Design review of a minibinder against a Roadblock/LAMTOR2 domain

A glutamine stood out at this site, set in a target helix where it met both the binder's N-terminus and its second helix. The target was a Roadblock/LAMTOR2 domain-containing protein, and the binder had 64 residues. All structures and binding outcomes here were computed, and none was measured in an assay.

Target sequence: MEQAKGFEIEISQDILDELMRSLEQLESSTDLEGTAIVSKTGLRIASSETADVTTDIYSASPATLISLGEKISHGLEQGELKDIVISGNRGYTIIVVGDADNDFMLFTNCKKGYKLGYYFHKIRKAFKEMEAVLKKIETKDIKY

Starting design: NRIKIRRFPDGSATIYVYLRDPDTGEERVYPVPSSMPPEEVEEVLKHFDPDIRRLVLQVIPSVQ

A model of the two together, with the target as the first chain:
């Protein structure tokens, strides 16, 4: 059952430009691709040029995975969800989630050029630096 | 310049692009509903610089 409420994001162009640069720097530093910043409600607010913006893989799918992951982590008493990894035969998808005060997640994928720990190190470092910028984004619930 | 993205309970969204005229300081708003036909989106994009165009083009398909 869907709740009758909306959501609003307000972002200055300076913050948008900074997020875009951070995603490009992350992708240029290793074989990551298709990086995107997505709200927990499924709104993609920034993505690299390698992300296919016509698909929900970079928006609604990550949000659905995080919602299910949070349910599982709480149900098993594992605490707040920190990340999800999808390990395919030829690649990783890695989603890193901010804390409860952060409405955004970082979505990435790669073709397994390195071990998973290497990717986690790169991604967590980049996301930690982005979190300061992301917390400047004004968000609010809108009741209809 | 600033951008506001508003999501409605039915899952649709509207992007509000606020462009500030550097000479007068006046701010104009360009609303881009997620339902806007592609030809109209192309016309509205002509008012935006490349970074804002990219944001608009990546937000519209992400709306569920």
């Amino acid at each position: 059952m869907e709740q009758a409420k909306g959501f609003e994001i307000e972002i200055s162009q300076d913050i948008l430009d900074e997020l875009m640069r951070s995603l490009e720097q992350l992708e240029s530093s290793t074989d990551l691709e298709g990086t995107a910043i997505v709200s927990k409600t499924g709104l993609r607010i920034a993505s690299s040029e390698t992300a296919d913006v016509t698909t929900d893989i970079y928006s609604a799918s990550p949000a659905t995975l995080i919602s299910l992951g949070e349910k599982i982590s709480h149900g098993l008493e594992q605490g707040e969800l920190k990340d999800i990894v999808i390990s395919g035969n030829r690649g990783y998808t890695i989603i890193v989630v901010g804390d409860a005060d952060n409405d955004f997640m970082l979505f990435t994928n790669c073709k397994k050029g390195y071990k998973l720990g290497y990717y986690f190190h790169k991604i967590r470092k980049a996301f930690k630096e982005m979190e300061a910028v992301l917390k400047k984004i004004e968000t609010k619930d809108i009741k209809y | 310049n600033r951008i506001k993205i508003r999501r409605f309970p039915d899952g649709s969204a509207t992007i509000y692009v606020y462009l500030r005229d550097p000479d007068t300081g006046e701010e104009r708003v360009y609303p881009v509903p997620s339902s806007m036909p592609p030809e109209e989106v192309e016309e509205v994009l002509k008012h935006f610089d490349p970074d804002i165009r990219r944001l608009v083009l990546q937000v519209i398909p992400s709306v569920q």

That glutamine was target Gln13. The binder's first strand paired with the backbone of target Phe7, Ile9 and Ile11, while its second helix lay across target Leu16, Met20 and the stretch from Arg44 to Val53. Each mutant altered the binder, starting from the best design so far.

1. Phe8Tyr+Gln58Ser changed a first-strand ring resting on target Tyr144 and a second-helix glutamine that hydrogen-bonded to target Arg44, Ile45 and Ser47 and touched Ala46 and Val53. The pair was predicted to boost binding and was carried forward. Tyrosine kept the ring contact, and serine bonded to target Arg44 and Ser47. A smaller residue may have suited position 58, though neither mutation was tested alone.

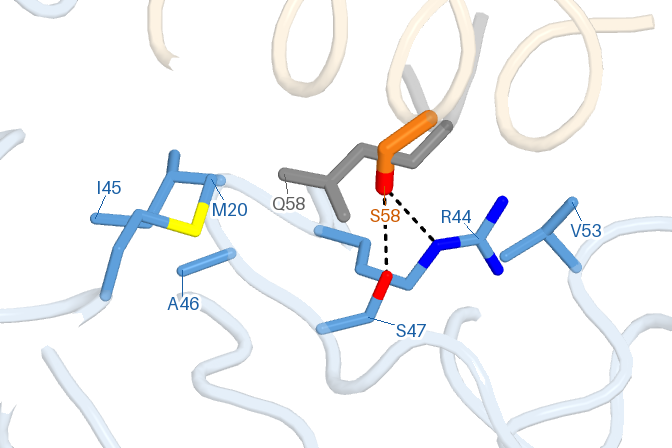
Gln58Ser near target Arg44, Ile45 and Ser47, with the old side chain gray, the new one orange and target residues blue. In every panel, a dashed line is a polar contact in that particular model; the discussion ignores those that don't recur across predictions.

2. Arg7Leu+Ser58Gly replaced a strand arginine, paired through its backbone with target Phe7, and the serine bonded to target Arg44 and Ser47. This mutant scored above the best design so far and replaced it. Leucine kept the pairing and lay against target Phe7 and Leu43, while glycine only grazed Arg44. Binder Leu55 gained contact with target Ile45, so the helix may have settled differently, but the credit could not be divided.

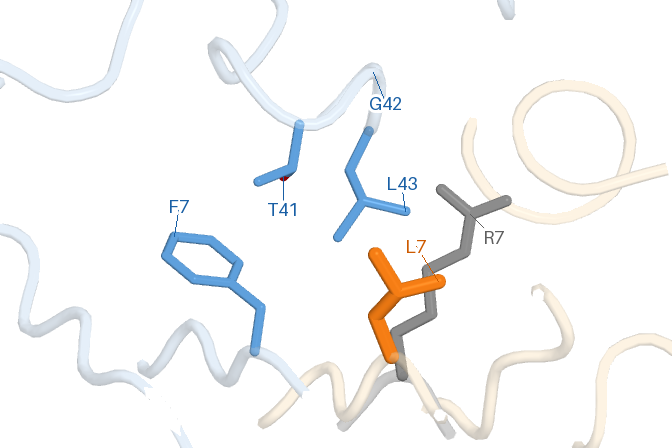
Arg7Leu beside target Phe7, Thr41 and Leu43.

3. Lys4Leu+Arg6His altered two strand residues facing target Glu8, the lysine touching it and the arginine forming a salt bridge. Predicted binding was essentially unchanged, and the pair was not kept. Leucine still touched the glutamate, while histidine hydrogen-bonded to target Glu8 and Tyr144 and met Ile142. The salt bridge appeared replaceable.

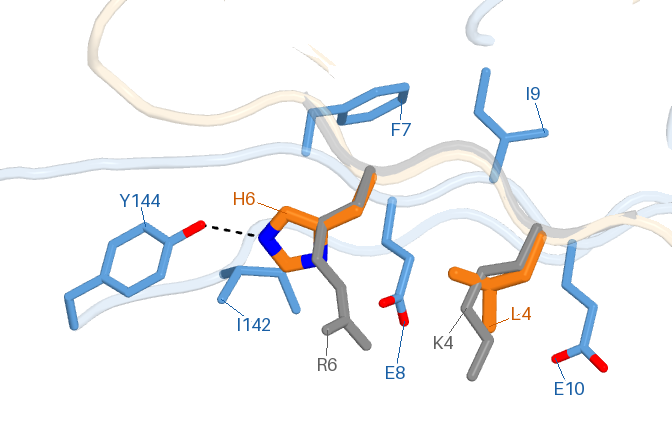
Lys4Leu+Arg6His with target Glu8, Ile142 and Tyr144.

4. Asp49Ser shortened a loop residue that hydrogen-bonded to target Gln13. It was predicted to be tolerated, without gain, so aspartate stayed. Serine bonded to the same glutamine, suggesting that a small polar group could serve here without a charge.

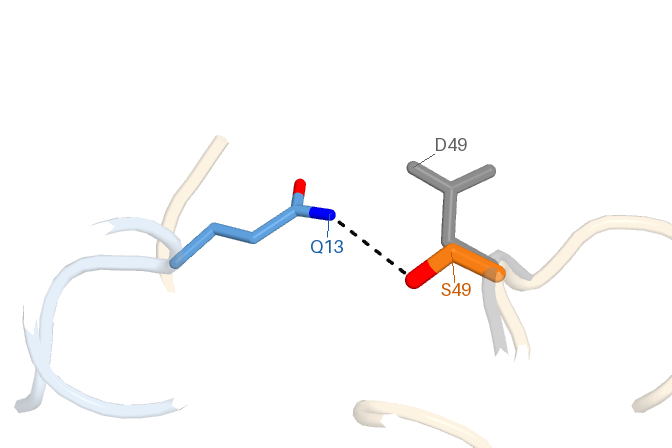
Asp49Ser next to target Gln13.

5. Tyr16Phe removed a hydroxyl from a second-strand residue with no lasting target contact. The mutant scored about level with the best design so far and was set aside. Phenylalanine also stayed clear of the target, which probably explained the indifference.

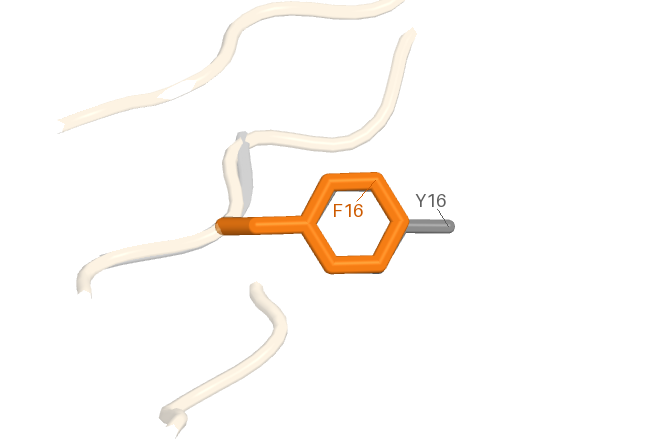
Tyr16Phe, with no target residue near enough to draw.

6. Arg6Met replaced the strand arginine salt-bridged to target Glu8. Predicted binding held steady, and arginine was retained. Methionine lay against the glutamate, and binder Ile5 gained side-chain contact with target Ile9. Surface salt bridges often add little because water competes for both charges, as may have happened here.

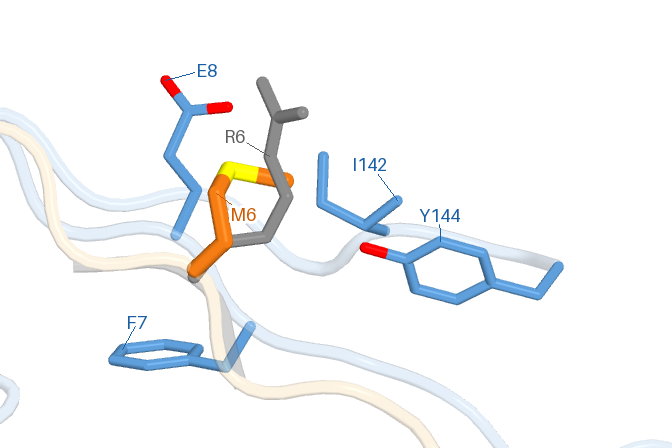
Arg6Met near target Glu8, Ile142 and Tyr144.

7. Ile5Phe enlarged a strand residue that paired with the backbone of target Ile9 and touched Leu43. The mutation was predicted to diminish binding and was dropped. The ring reached target Ile9, Ile11, Leu43 and Ile45, but the binder's second helix lost contacts with target Gln13, Asp17 and Met20. Extra bulk may have improved local packing while displacing the helix.

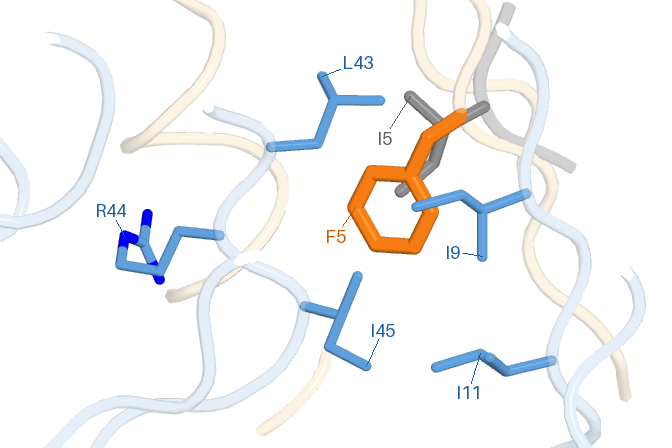
Ile5Phe among target Ile9, Ile11, Leu43 and Ile45.

8. Leu7Gln+Val17Ile changed the leucine lying on target Phe7 and Leu43 and a second-strand valine with no stable target contact. The pair was predicted to be neutral and was not adopted. Glutamine preserved leucine's contacts and added hydrogen bonds to target Thr41, while isoleucine remained off the interface. The new bonds perhaps only repaid the cost of taking an amide out of water.

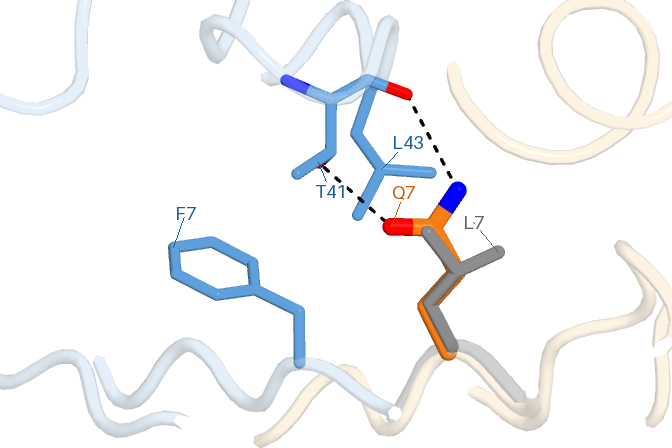
Leu7Gln with target Phe7, Thr41 and Leu43.

9. Pro61Ala replaced a second-helix proline that brushed target Thr55, Asp56 and Ser59. It was predicted to be advantageous and entered the best design so far. Alanine itself only skimmed target Arg44 and Val53, but binder Ser62 gained a hydrogen bond to the backbone of target Gly42, and binder Ile5 settled against target Ile9. Proline lacks the amide hydrogen that helices use, so its removal plausibly let this turn sit better.

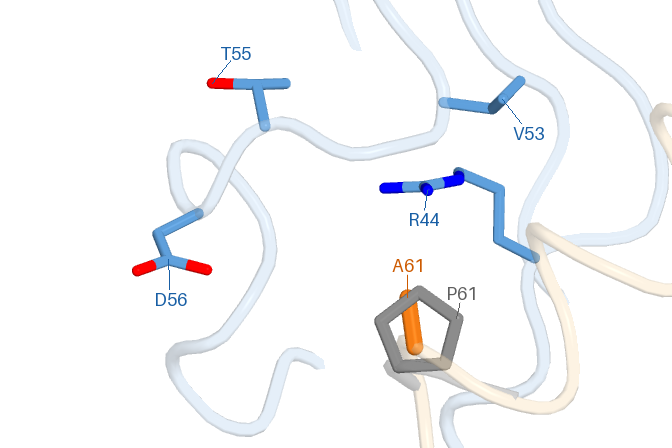
Pro61Ala near target Arg44, Val53, Thr55 and Asp56.

10. Leu7Arg+Asp51Asn exchanged the leucine on target Phe7 and Leu43 and a helix aspartate that touched target Leu16, Met20 and the like-charged Asp17. Little changed in predicted binding, and neither mutation was kept. Arginine touched target Leu43 and bonded to the Thr41 backbone, while asparagine bonded to target Asp17. Any relief of repulsion may have been offset, since binder Ser62 lost its bond to target Gly42.

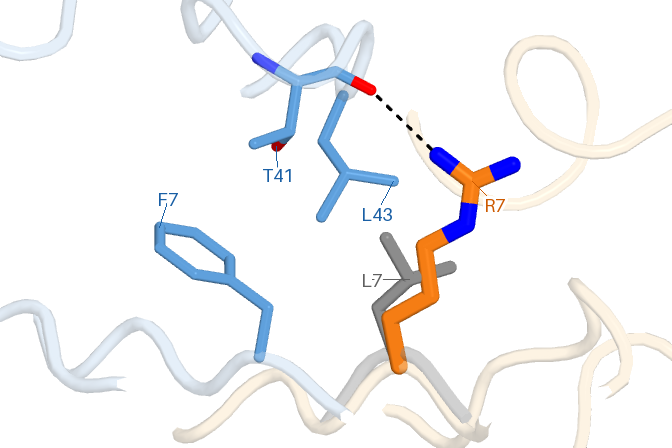
Leu7Arg beside target Phe7, Thr41 and Leu43.

11. Ile3Val+Arg54Met trimmed a strand residue on target Ile11 and replaced a helix arginine that touched target Met20, Ser47 and Val53 and salt-bridged Glu49. The mutant scored on a par with the best design so far, which stood. Valine kept only the backbone pairing, and methionine only the contact with target Met20. The lost contacts apparently contributed little.

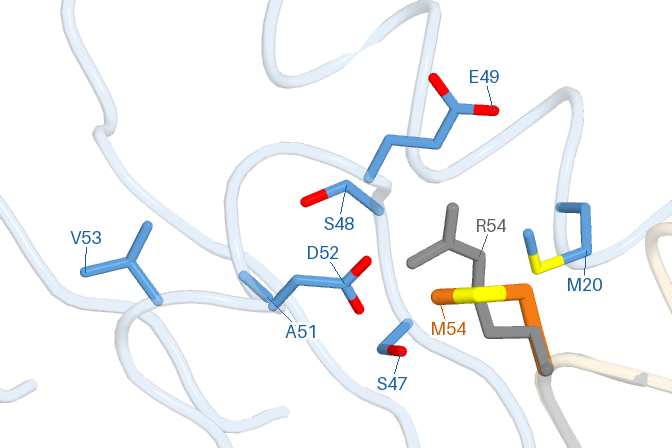
Arg54Met near target Met20, Ser47, Glu49 and Val53.

12. Leu7Val+Asp49His changed the strand leucine against target Phe7 and Leu43 and the loop aspartate bonded to target Gln13. Together they were predicted to be damaging and were discarded. Valine kept leucine's partners, but histidine merely grazed target Gln13 and Asp17, and binder Ile3 and Ile5 lost packing against the target strand. Losing the loop's hydrogen bond was a plausible cause, though valine could have contributed.

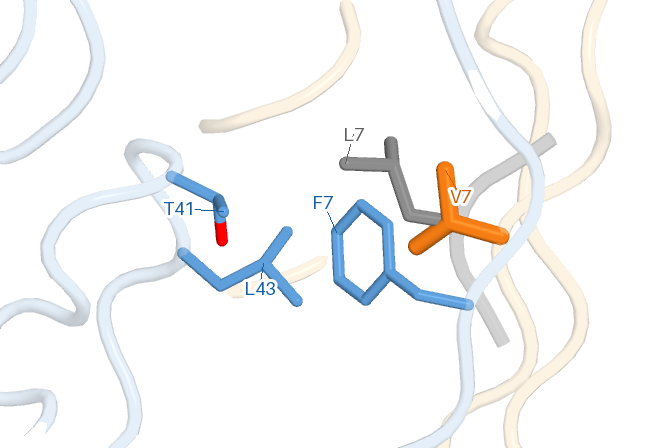
Leu7Val with target Phe7, Thr41 and Leu43.

13. Leu7Glu+Arg54Ile replaced the same leucine on target Phe7 and Leu43, along with the helix arginine bridged to target Glu49. The combination was predicted to be tolerated but no better, and was not carried forward. Glutamate kept leucine's contacts and bonded to target Thr41, while isoleucine touched target Met20. Nonpolar contact with that methionine, common to every residue tried at position 54, may have sufficed.

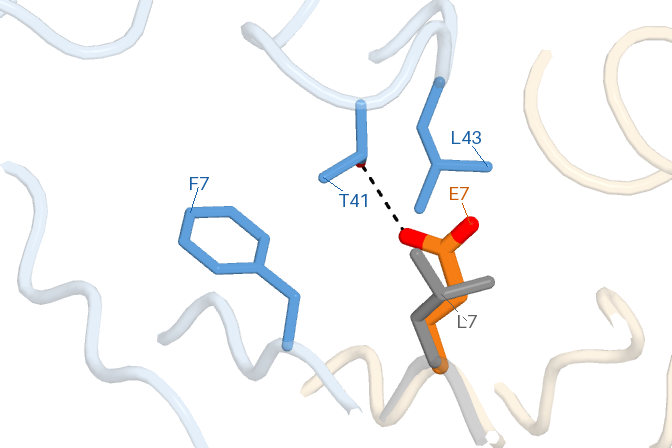
Leu7Glu near target Phe7, Thr41 and Leu43.

14. Ile5Arg+Asp49Leu altered the strand isoleucine resting on target Ile9 and the loop aspartate bonded to target Gln13. This mutant scored far below the best design so far and was rejected. Arginine bonded to the backbone of target Arg44 and Ile45, leucine made no lasting contact, and binder Asn1 lost a hydrogen bond to target Gln13. Either a charge among hydrophobic residues or the weakened hold on that glutamine could have been responsible.

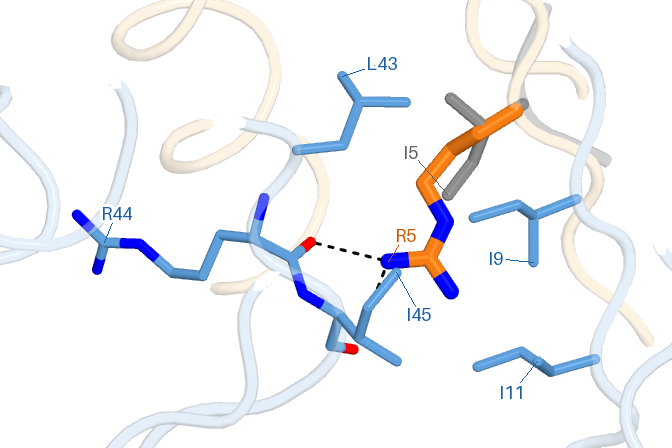
Ile5Arg among target Ile9, Ile11, Arg44 and Ile45.

15. Ile3Arg+Val59Leu changed the strand isoleucine against target Ile11 and a helix valine whose backbone bonded to that of target Arg44. The pair was predicted to diminish binding sharply and was dropped. Arginine kept the strand pairing and bonded to target Gln13, which lost contacts with binder Asn1. Leucine lost the backbone bond and only brushed target Leu43. Strand and helix both seemed disturbed, so neither mutation could be blamed alone.

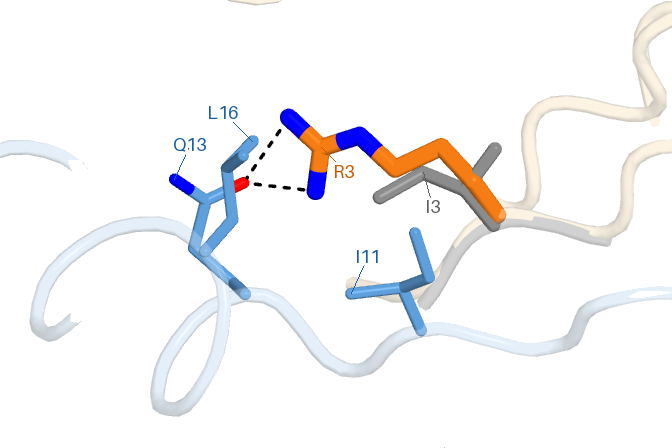
Ile3Arg beside target Ile11, Gln13 and Leu16.

16. Leu57Ile reshaped a second-helix side chain touching target Val53. It made no appreciable difference to predicted binding, so leucine remained. Isoleucine met the same valine, suggesting that this contact was insensitive to branching.

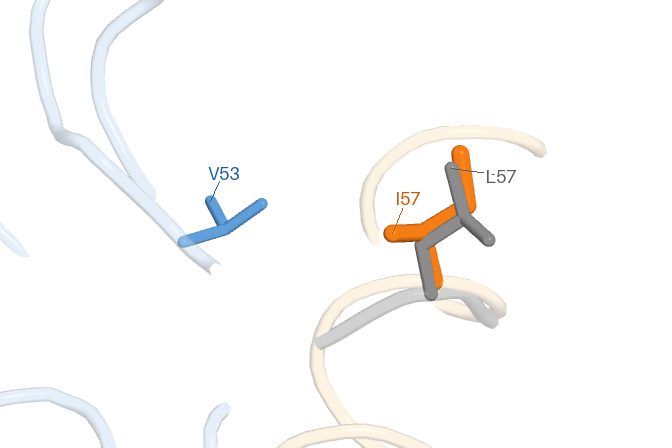
Leu57Ile next to target Val53.

17. Leu7Gln+Asp51Asn put amides in place of the leucine on target Phe7 and Leu43 and the aspartate beside target Leu16, Asp17 and Met20. It scored about the same as the best design so far and was not kept. Glutamine bonded to target Thr41 and asparagine to target Asp17. The contacts looked favorable and did not explain the absence of a gain.

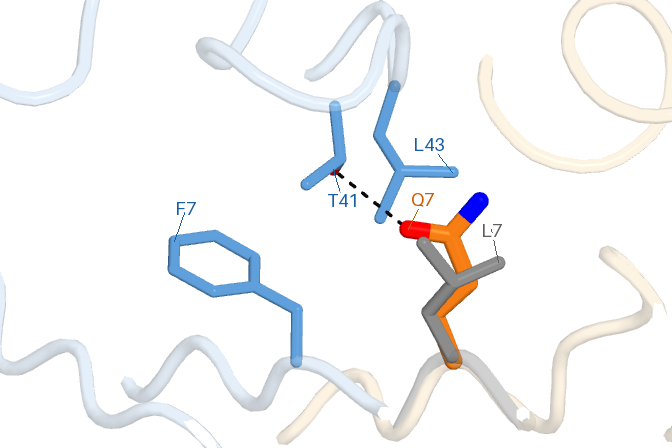
Leu7Gln beside target Phe7, Thr41 and Leu43.

The best design overall was mutant 9, carrying Arg7Leu+Phe8Tyr+Gln58Gly+Pro61Ala relative to the start. It scored far above the starting design in predicted binding, and its interface was modelled with confidence.

Final design: NRIKIRLYPDGSATIYVYLRDPDTGEERVYPVPSSMPPEEVEEVLKHFDPDIRRLVLGVIASVQ

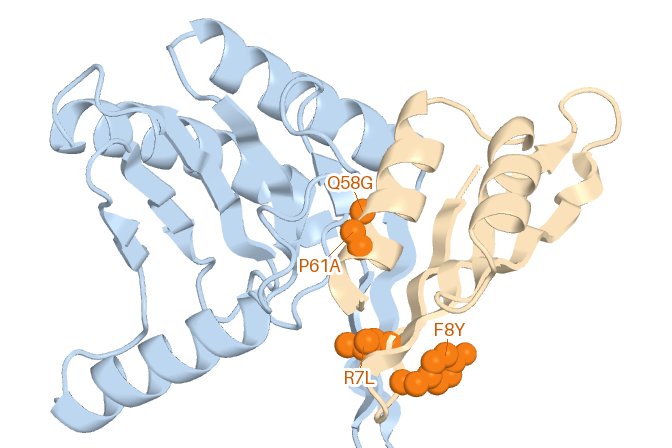
The final complex, with the target pale blue, the binder pale orange and side chains that differ from the start as orange spheres.

The predictions favored a binder strand paired with target Phe7, Ile9 and Ile11, with compact aliphatic side chains at binder positions 3 (isoleucine or valine) and 5 (isoleucine). In the second helix they favored alanine over proline at 61, and the best design kept binder Leu55 against target Leu16 and Ile45, and binder Val59 bonded to the backbone of target Arg44. Glycine at 58, leucine at 7 and tyrosine at 8 came with predicted gains, though only in paired mutations. Position 49 appeared to need a small hydrogen-bonding partner for target Gln13, either aspartate or serine.

Binder positions 4, 6, 7, 51, 54 and 57 accepted substitutions, and added polar contacts there brought no clear predicted benefit. The predictions argued against phenylalanine at 5 and, on the less direct evidence of double mutants, against arginine at 3 or 5 and histidine or leucine at 49. Valine at 7 and leucine at 59 shared in those losses and also warranted caution.